An aspartate on the face of a helix marks this site on the toluene tolerance protein of a Moraxellaceae bacterium. Small hydrophobic residues flank it, and a short strand and the N-terminal tail lie nearby. The binder is a 126-residue nanobody, numbered sequentially along its chain rather than by an antibody scheme. All structures and outcomes here are computed predictions, not measurements.

Target sequence: MSDMLASDGNCLRLSGAITYDNADAVCADGIAVLEQAATAVVVDLTGLTSASSLTVAVLLRWARTAAARGYQLQLTNVPERCRAIARVSGLAEALPEV

Starting nanobody: QVQLQESGGGLVQAGGSLTLSCAVSGLTDSIKGMGWFRQAPGKEREFVAAILWSSGLPYYTDSVKGRFTISRDNAKNTVFLQMNSLKPEDTAVYYCAAARTRYLSSLLKEETYDYWGQGTQVTVSS

The two are predicted to dock like this:
């Protein structure tokens, strides 16, 4: 089983599926990365194979972590379903795409 | 069965640098993360740094962040700890450890690690 998070410069790549079984651990790992980051981080979702409210909840927690460190978390390659969920939940501005 | 062997410890002046190595041997297929811990005289063993084996994603305790770098060479099954700008407070026995968890956040905890090295002494003189 490969790691779900990888770093490439200032980019945090999330791959695989976020499930009820792994969501807390994946969330905590992203928080740890964001707290260690020297510069603003962009989250790349190209490898993400799940798109649910659980996925959006994890991203929102990461966004709050980034905001606490003084920058706005940005996303790239957002799955259409994640974008749709964020929009209908009123969270689109909290999860800006680049 | 997994064996860990640290090397690279020694005596160094404050402000100096050392590189620790940890060679991993045996049945290593299940190893997903590696960590460094240290124990100063009269103190409890404390977390220093961890790295996910596959992605290379690292994490550091606050007191070493910016001065220490953890890295790995997957081809040689070796983990390194580059220690720069050493301070007398860094004096300790340094232990390498290996874990089966693929989650970085779990690697901060001593109890997560299944395999431990014997330790190598690092002494930083003022």
């Amino acid at each position: 089983m490969s790691d779900m998070l990888a770093s490439d410069g200032n980019c945090l790549r999330l791959s695989g599926a976020i499930t009820y079984d792994n969501a807390d651990a994946v969330c905590a790992d992203g928080i740890a990365v964001l707290e260690q980051a020297a510069t603003a981080v962009v989250v790349d979702l190209t490898g993400l194979t799940s798109a649910s409210s659980l996925t959006v909840a994890v991203l929102l927690r990461w966004a709050r972590t980034a905001a606490a460190r003084g920058y706005q978390l940005q996303l790239t390659n957002v799955p259409e379903r994640c974008r749709a969920i964020a929009r209908v939940s009123g969270l689109a501005e909290a999860l800006p795409e680049v | 069965q997994v064996q860990l062997q640290e090397s690279g410890g020694g005596l160094v002046q404050a402000g100096g640098s050392l590189t620790l190595s940890c060679a991993v041997s045996g049945l290593t297929d299940s190893i997903k993360g590696m960590g460094w811990f240290r124990q100063a005289p009269g103190k409890e063993r404390e977390f220093v740094a961890a790295i996910l084996w596959s992605s290379g994603l690292p994490y550091y305790t606050d007191s070493v962040k910016g001065r220490f770098t953890i890295s790995r060479d997957n081809a040689k099954n070796t983990v390194f700890l580059q220690m720069n700008s050493l301070k007398p407070e860094d004096t300790a026995v340094y232990y390498c450890a290996a874990a089966r968890t693929r989650y970085l956040s779990s690697l901060l905890k001593e109890e997560t690690y299944d395999y431990w090295g014997q330790g190598t002494q690092v002494t930083v003189s003022s």

The aspartate is the target's D29. The nanobody's CDR3 meets it and its neighbours, while CDR2 runs from the target's D3, across the strand, to the helix around V33. Every change below is made in the nanobody.

We begin with S105A in CDR3. S105 rests against the target's A28 and hydrogen-bonds to D29 through both backbone and side chain. The binder with S105A is predicted to be comparable to the starting design, which we keep. Alanine retains the backbone bond and the A28 contact, so the hydroxyl appears dispensable.

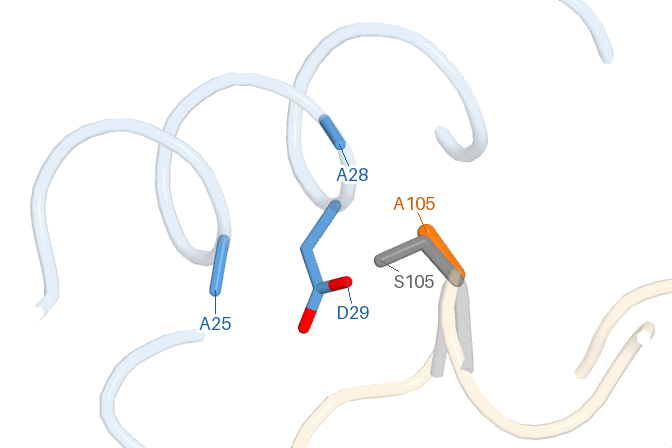
S105A beside target A25, A28 and D29, with the old side chain gray, the new one orange and target residues blue. Throughout, dashed lines are the polar contacts of just the one model drawn; a bond that most other predictions lack is treated as absent in the text.

The next mutant combines L57F and Y59I in CDR2. L57 lies against the target's L5, S7 and V33, and Y59 against A32 and Q36. Once these changes are introduced, the modelled interaction weakens sharply. No reliable bound arrangement emerges. A ring may crowd the leucine's place, or isoleucine may cover the helix poorly, but a double change cannot tell us which.

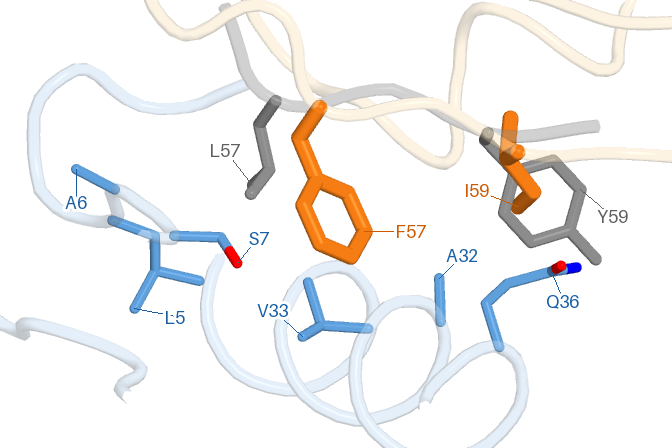
L57F and Y59I with target L5, S7, A32, V33 and Q36.

Now L57K alone alters the leucine that touches the target's L5, S7 and V33. Predicted binding by this variant trails far behind the starting design. It cannot be placed on the target with confidence, plausibly because a charge is costly between two hydrophobic side chains.

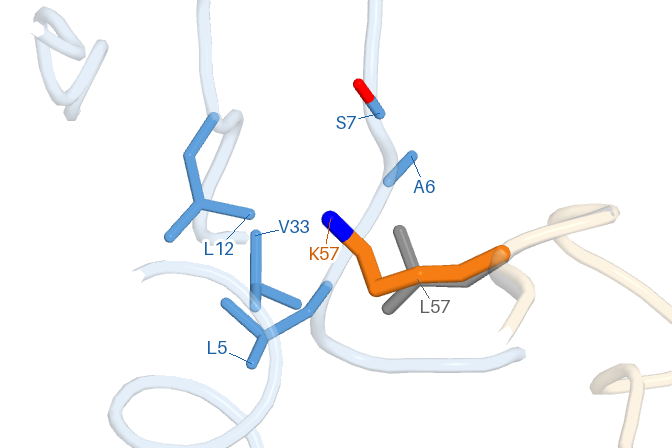
L57K laid onto the earlier design's pose, near target L5, S7 and V33.

R102S and L104I come together in CDR3, where R102 touches the target's M1 and the backbone of L104 bonds to D29. This binder is predicted to be weaker than the starting design. S102 touches S2 instead, and I104 keeps the backbone bond while also leaning on D29. Contacts shift elsewhere too: the nanobody's S55 loses a hydrogen bond to D3 as S54 gains one. That rearrangement may be the cost, though neither change can be singled out.

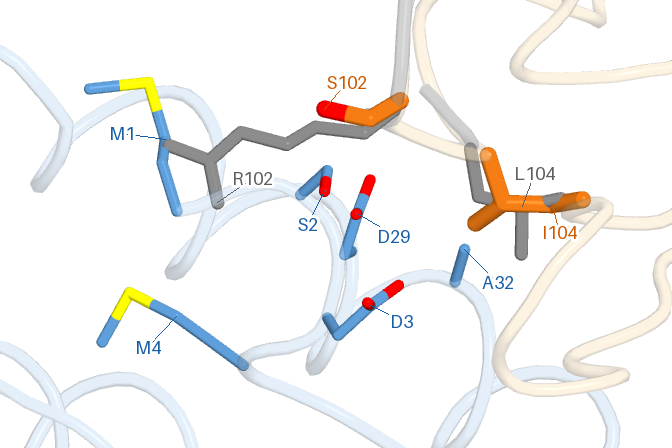
R102S and L104I with target M1, S2, D3 and D29.

Consider S55G with Y59L. S55 bonds to the target's D3 through backbone and side chain, bonds to the backbone of L5 and touches A6, while Y59 covers A32 and Q36. With both changes, the computed interaction weakens greatly. The complex has no dependable geometry. Glycine removes a hydroxyl and loosens the loop, and leucine removes a flat ring, so either could be responsible.

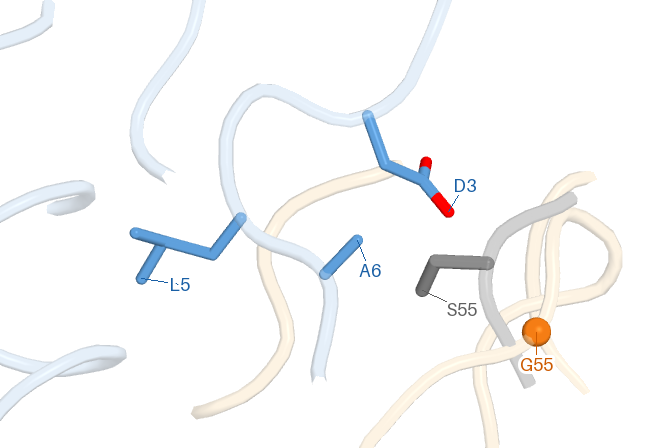
S55G laid onto the earlier design's pose, near target D3, L5 and A6.

Y59D and S105T alter the tyrosine on the target's A32 and Q36 and the serine at A28 and D29. Expected binding falls far short of the starting design. The partners find no convincing fit. Aspartate brings negative charge toward an already acidic helix, and threonine adds a branch close to it. Both are possible explanations.

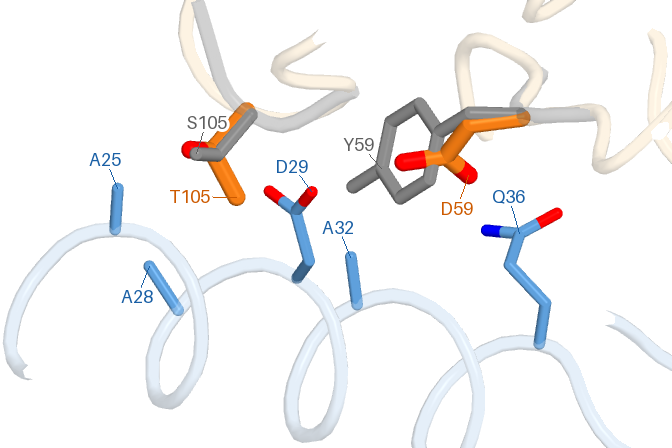
Y59D and S105T laid onto the earlier design's pose, near target A28, D29, A32 and Q36.

The following mutant pairs Y59F, at the contact with the target's A32 and Q36, with L104H, at the backbone bond to D29. It is predicted to be a much weaker binder than the starting design. Its placement is uncertain. Phenylalanine removes only a hydroxyl, and histidine could in principle keep the backbone bond, so the original contacts do not readily explain the loss.

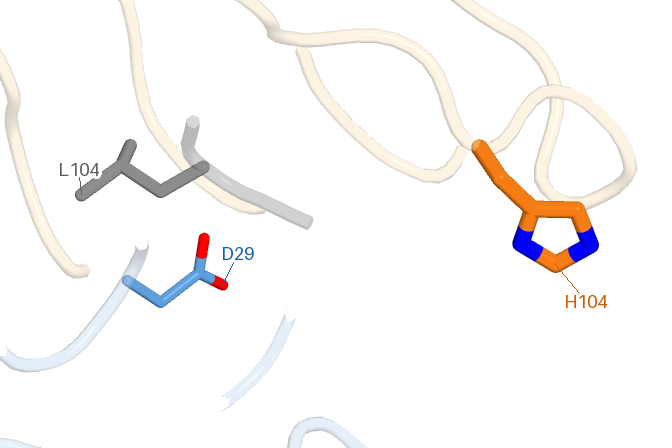
L104H laid onto the earlier design's pose, beside target D29.

Next come S54N in CDR2 and Y103W in CDR3. S54 only grazes the target's D3, while Y103 lies on A25 and D29. Once they are introduced, the predicted interaction strengthens, and this mutant becomes the best design so far. N54 merely brushes M1 and D3, but W103 extends the tyrosine's contacts to M4, N22 and V26. The framework's K65 also reaches Q36. The broader indole ring is the likelier contributor, although this pair alone cannot establish that.

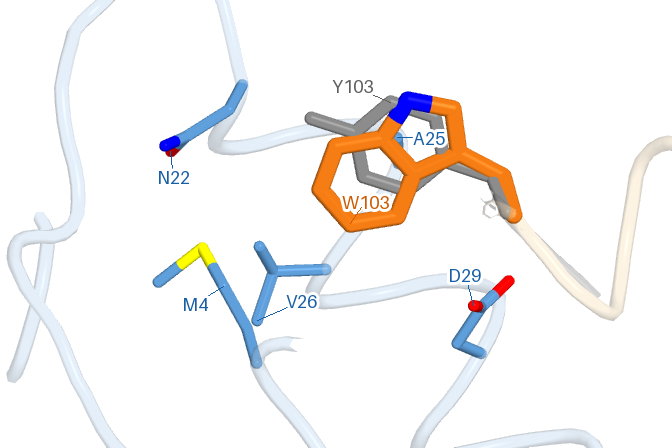
Y103W with target M4, N22, A25, V26 and D29.

On this background, S105K replaces the serine that sits against the target's A28 and bonds to D29. Modelled binding lags far behind the best design so far. No trustworthy complex forms. Lysine beside aspartate looks attractive on paper, but with the backbone held this close to the helix, a long side chain probably lacks room.

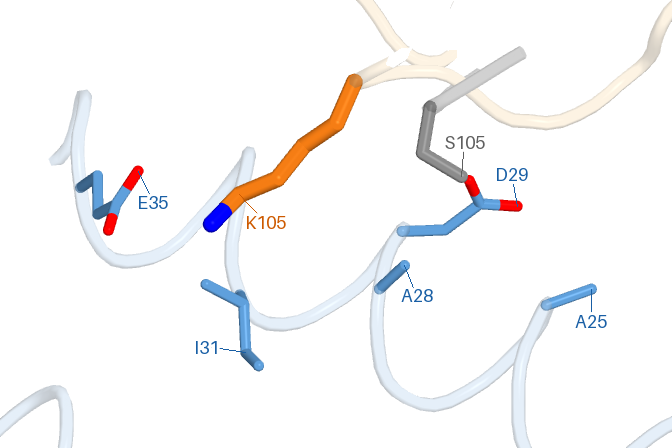
S105K with target A25, A28, D29, I31 and E35.

S55F and S105H replace two serines, one bonded to the target's D3 and the other to D29. This binder is expected to be far weaker than the best design so far. How it would sit is unresolved. Each change puts a ring where a small residue approaches the target closely, which suggests crowding at one or both sites.

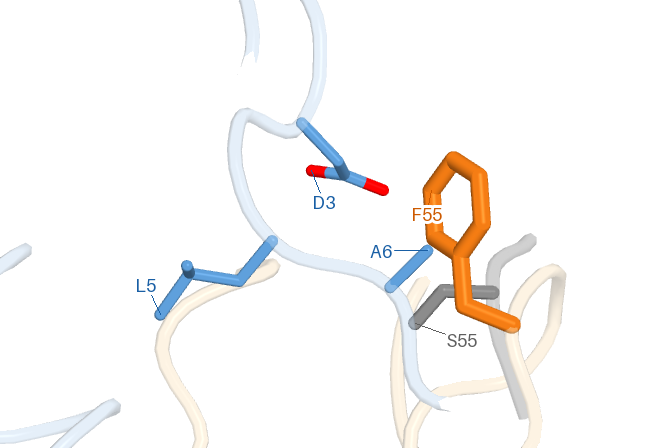
S55F with target D3, L5 and A6.

Now take P58T with S105A. P58, in CDR2, has no lasting contact with the target, and S105 still meets A28 and D29. With these changes the computed interaction strengthens, and both are carried forward. T58 barely reaches Q36, A105 keeps the A28 contact and the backbone bond to D29, and the nanobody's L52 eases off D3. These contacts do not explain the gain. S105A made little difference earlier, so replacing proline may help CDR2 settle, but the background has also changed.

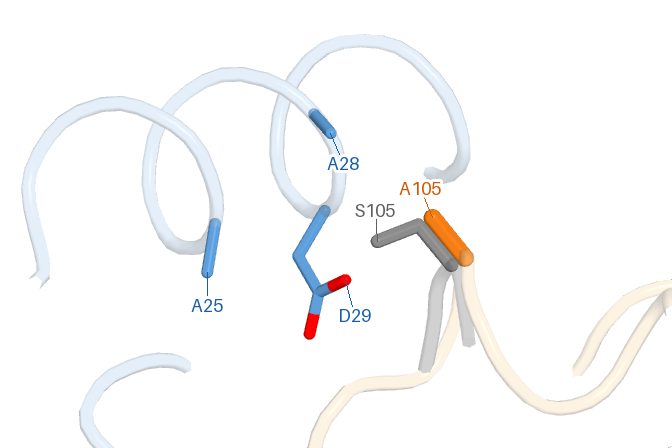
S105A with target A25, A28 and D29.

S55L alone replaces the serine that bonds to the target's D3 and touches A6. Predicted binding drops far below that of the best design so far. There is no credible docked arrangement. Leucine is bulkier and cannot offer a side-chain hydrogen bond. Glycine and phenylalanine also lack that bond, so all three replacements are consistent with a need for the hydroxyl.

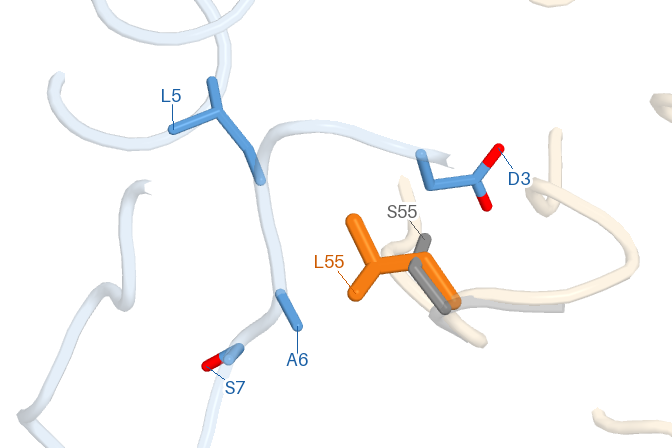
S55L laid onto the earlier design's pose, near target D3, L5, A6 and S7.

W103Y restores tyrosine where tryptophan now spans the target's N22, A25, V26 and D29. The binder with this change is predicted to be much weaker than the best design so far. Tyrosine touches only A25 and D29. This single change isolates the value of tryptophan, which probably comes from its reach to N22 and V26.

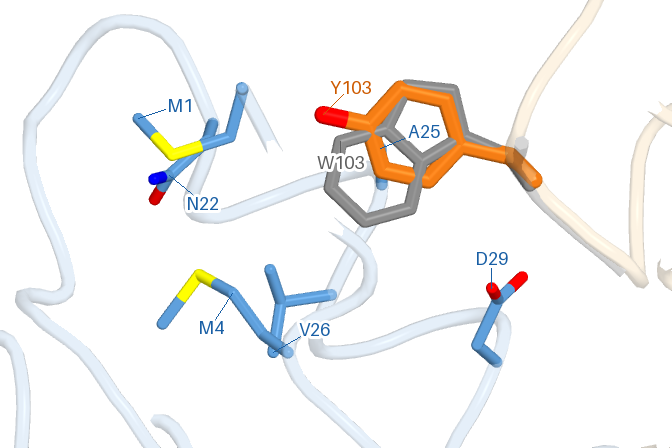
W103Y with target M4, N22, A25, V26 and D29.

Another mutant joins L57F to Y59K. L57 now touches the target's L5, A6, S7 and V33, and Y59 remains on A32 and Q36. Once both are introduced, the modelled interaction weakens severely. No well-defined complex results. An oversized ring at 57 or the missing ring at 59 could account for it, and again we cannot separate them.

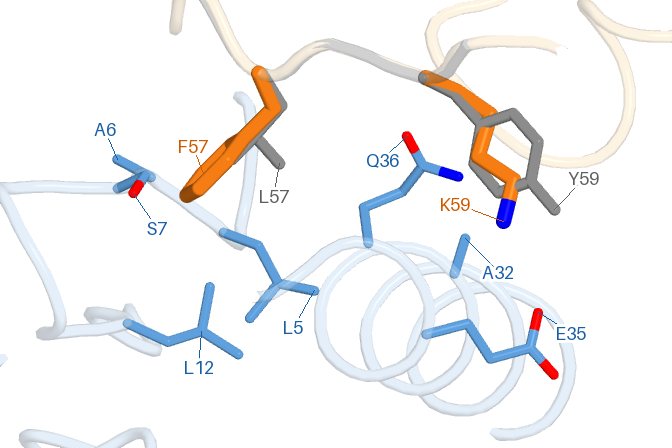
L57F and Y59K laid onto the earlier design's pose, near target L5, S7, A32 and Q36.

S106R changes a CDR3 serine that makes no persistent contact with the target. Predicted binding by this variant surpasses the best design so far, and we keep the arginine. It only skims A25, too little to explain the result. General attraction to the acidic surface is possible, but no salt bridge appears.

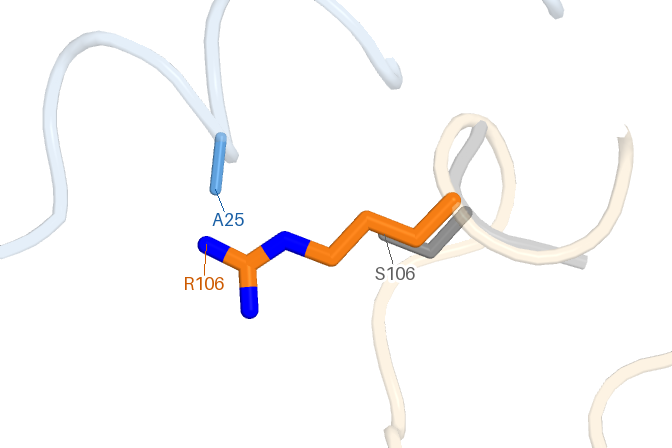
S106R beside target A25.

L52S shortens a CDR2 leucine that lightly touches the target's D3 and D29. This binder is expected to be weaker than the best design so far. S52 makes no regular contact, and the nanobody's W103 loses its contact with N22. The leucine may therefore support the binding loops despite touching little itself.

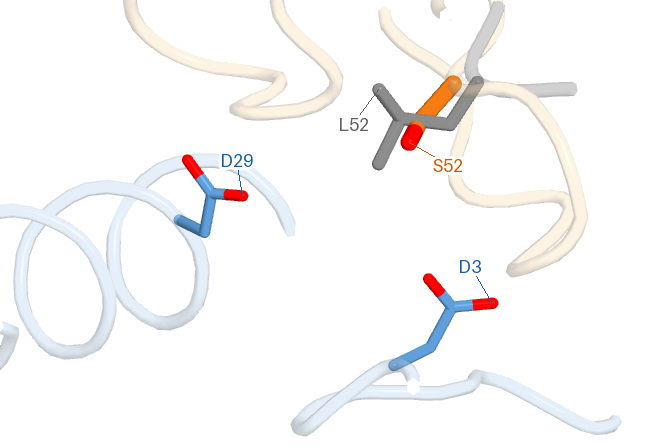
L52S with target D3 and D29.

The best design overall carries S54N, P58T, Y103W, S105A and S106R. It is predicted to bind far better than the start, with a confidently modelled interface.

Final nanobody: QVQLQESGGGLVQAGGSLTLSCAVSGLTDSIKGMGWFRQAPGKEREFVAAILWNSGLTYYTDSVKGRFTISRDNAKNTVFLQMNSLKPEDTAVYYCAAARTRWLARLLKEETYDYWGQGTQVTVSS

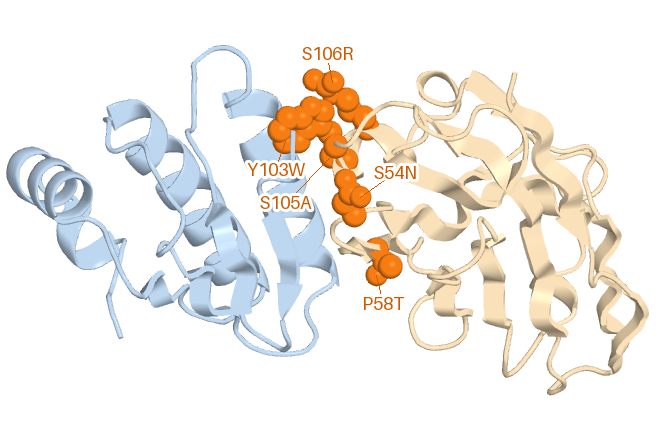
The final complex, with the target pale blue, the nanobody pale orange and side chains that differ from the start as orange spheres.

What does this target want? In CDR3, the predictions favor a broad aromatic at 103, with tryptophan covering the target's N22, A25, V26 and D29. The backbones of 104 and 105 bond to D29, and 105 should stay as small as alanine or serine. Arginine is favored at 106, for reasons the contacts leave open.

In CDR2, they favor serine at 55 to bond with the target's D3, leucine at 57 against the strand and V33, and leucine at 52 as likely support. Y59 covers A32 and Q36 and, in the final design, bonds to E35. Every mutant replacing it fares badly, though none changes it alone. The framework contributes too, with the backbone of Y60 bonding to Q36 and K65 bonding to the backbone of E35, despite lying near the like-charged R69.

The predictions argue against bulk at 55 or 105, lysine at 57, and shrinking 52 or 103. Even on this acidic surface, added positive charge seems to help only where there is room for it.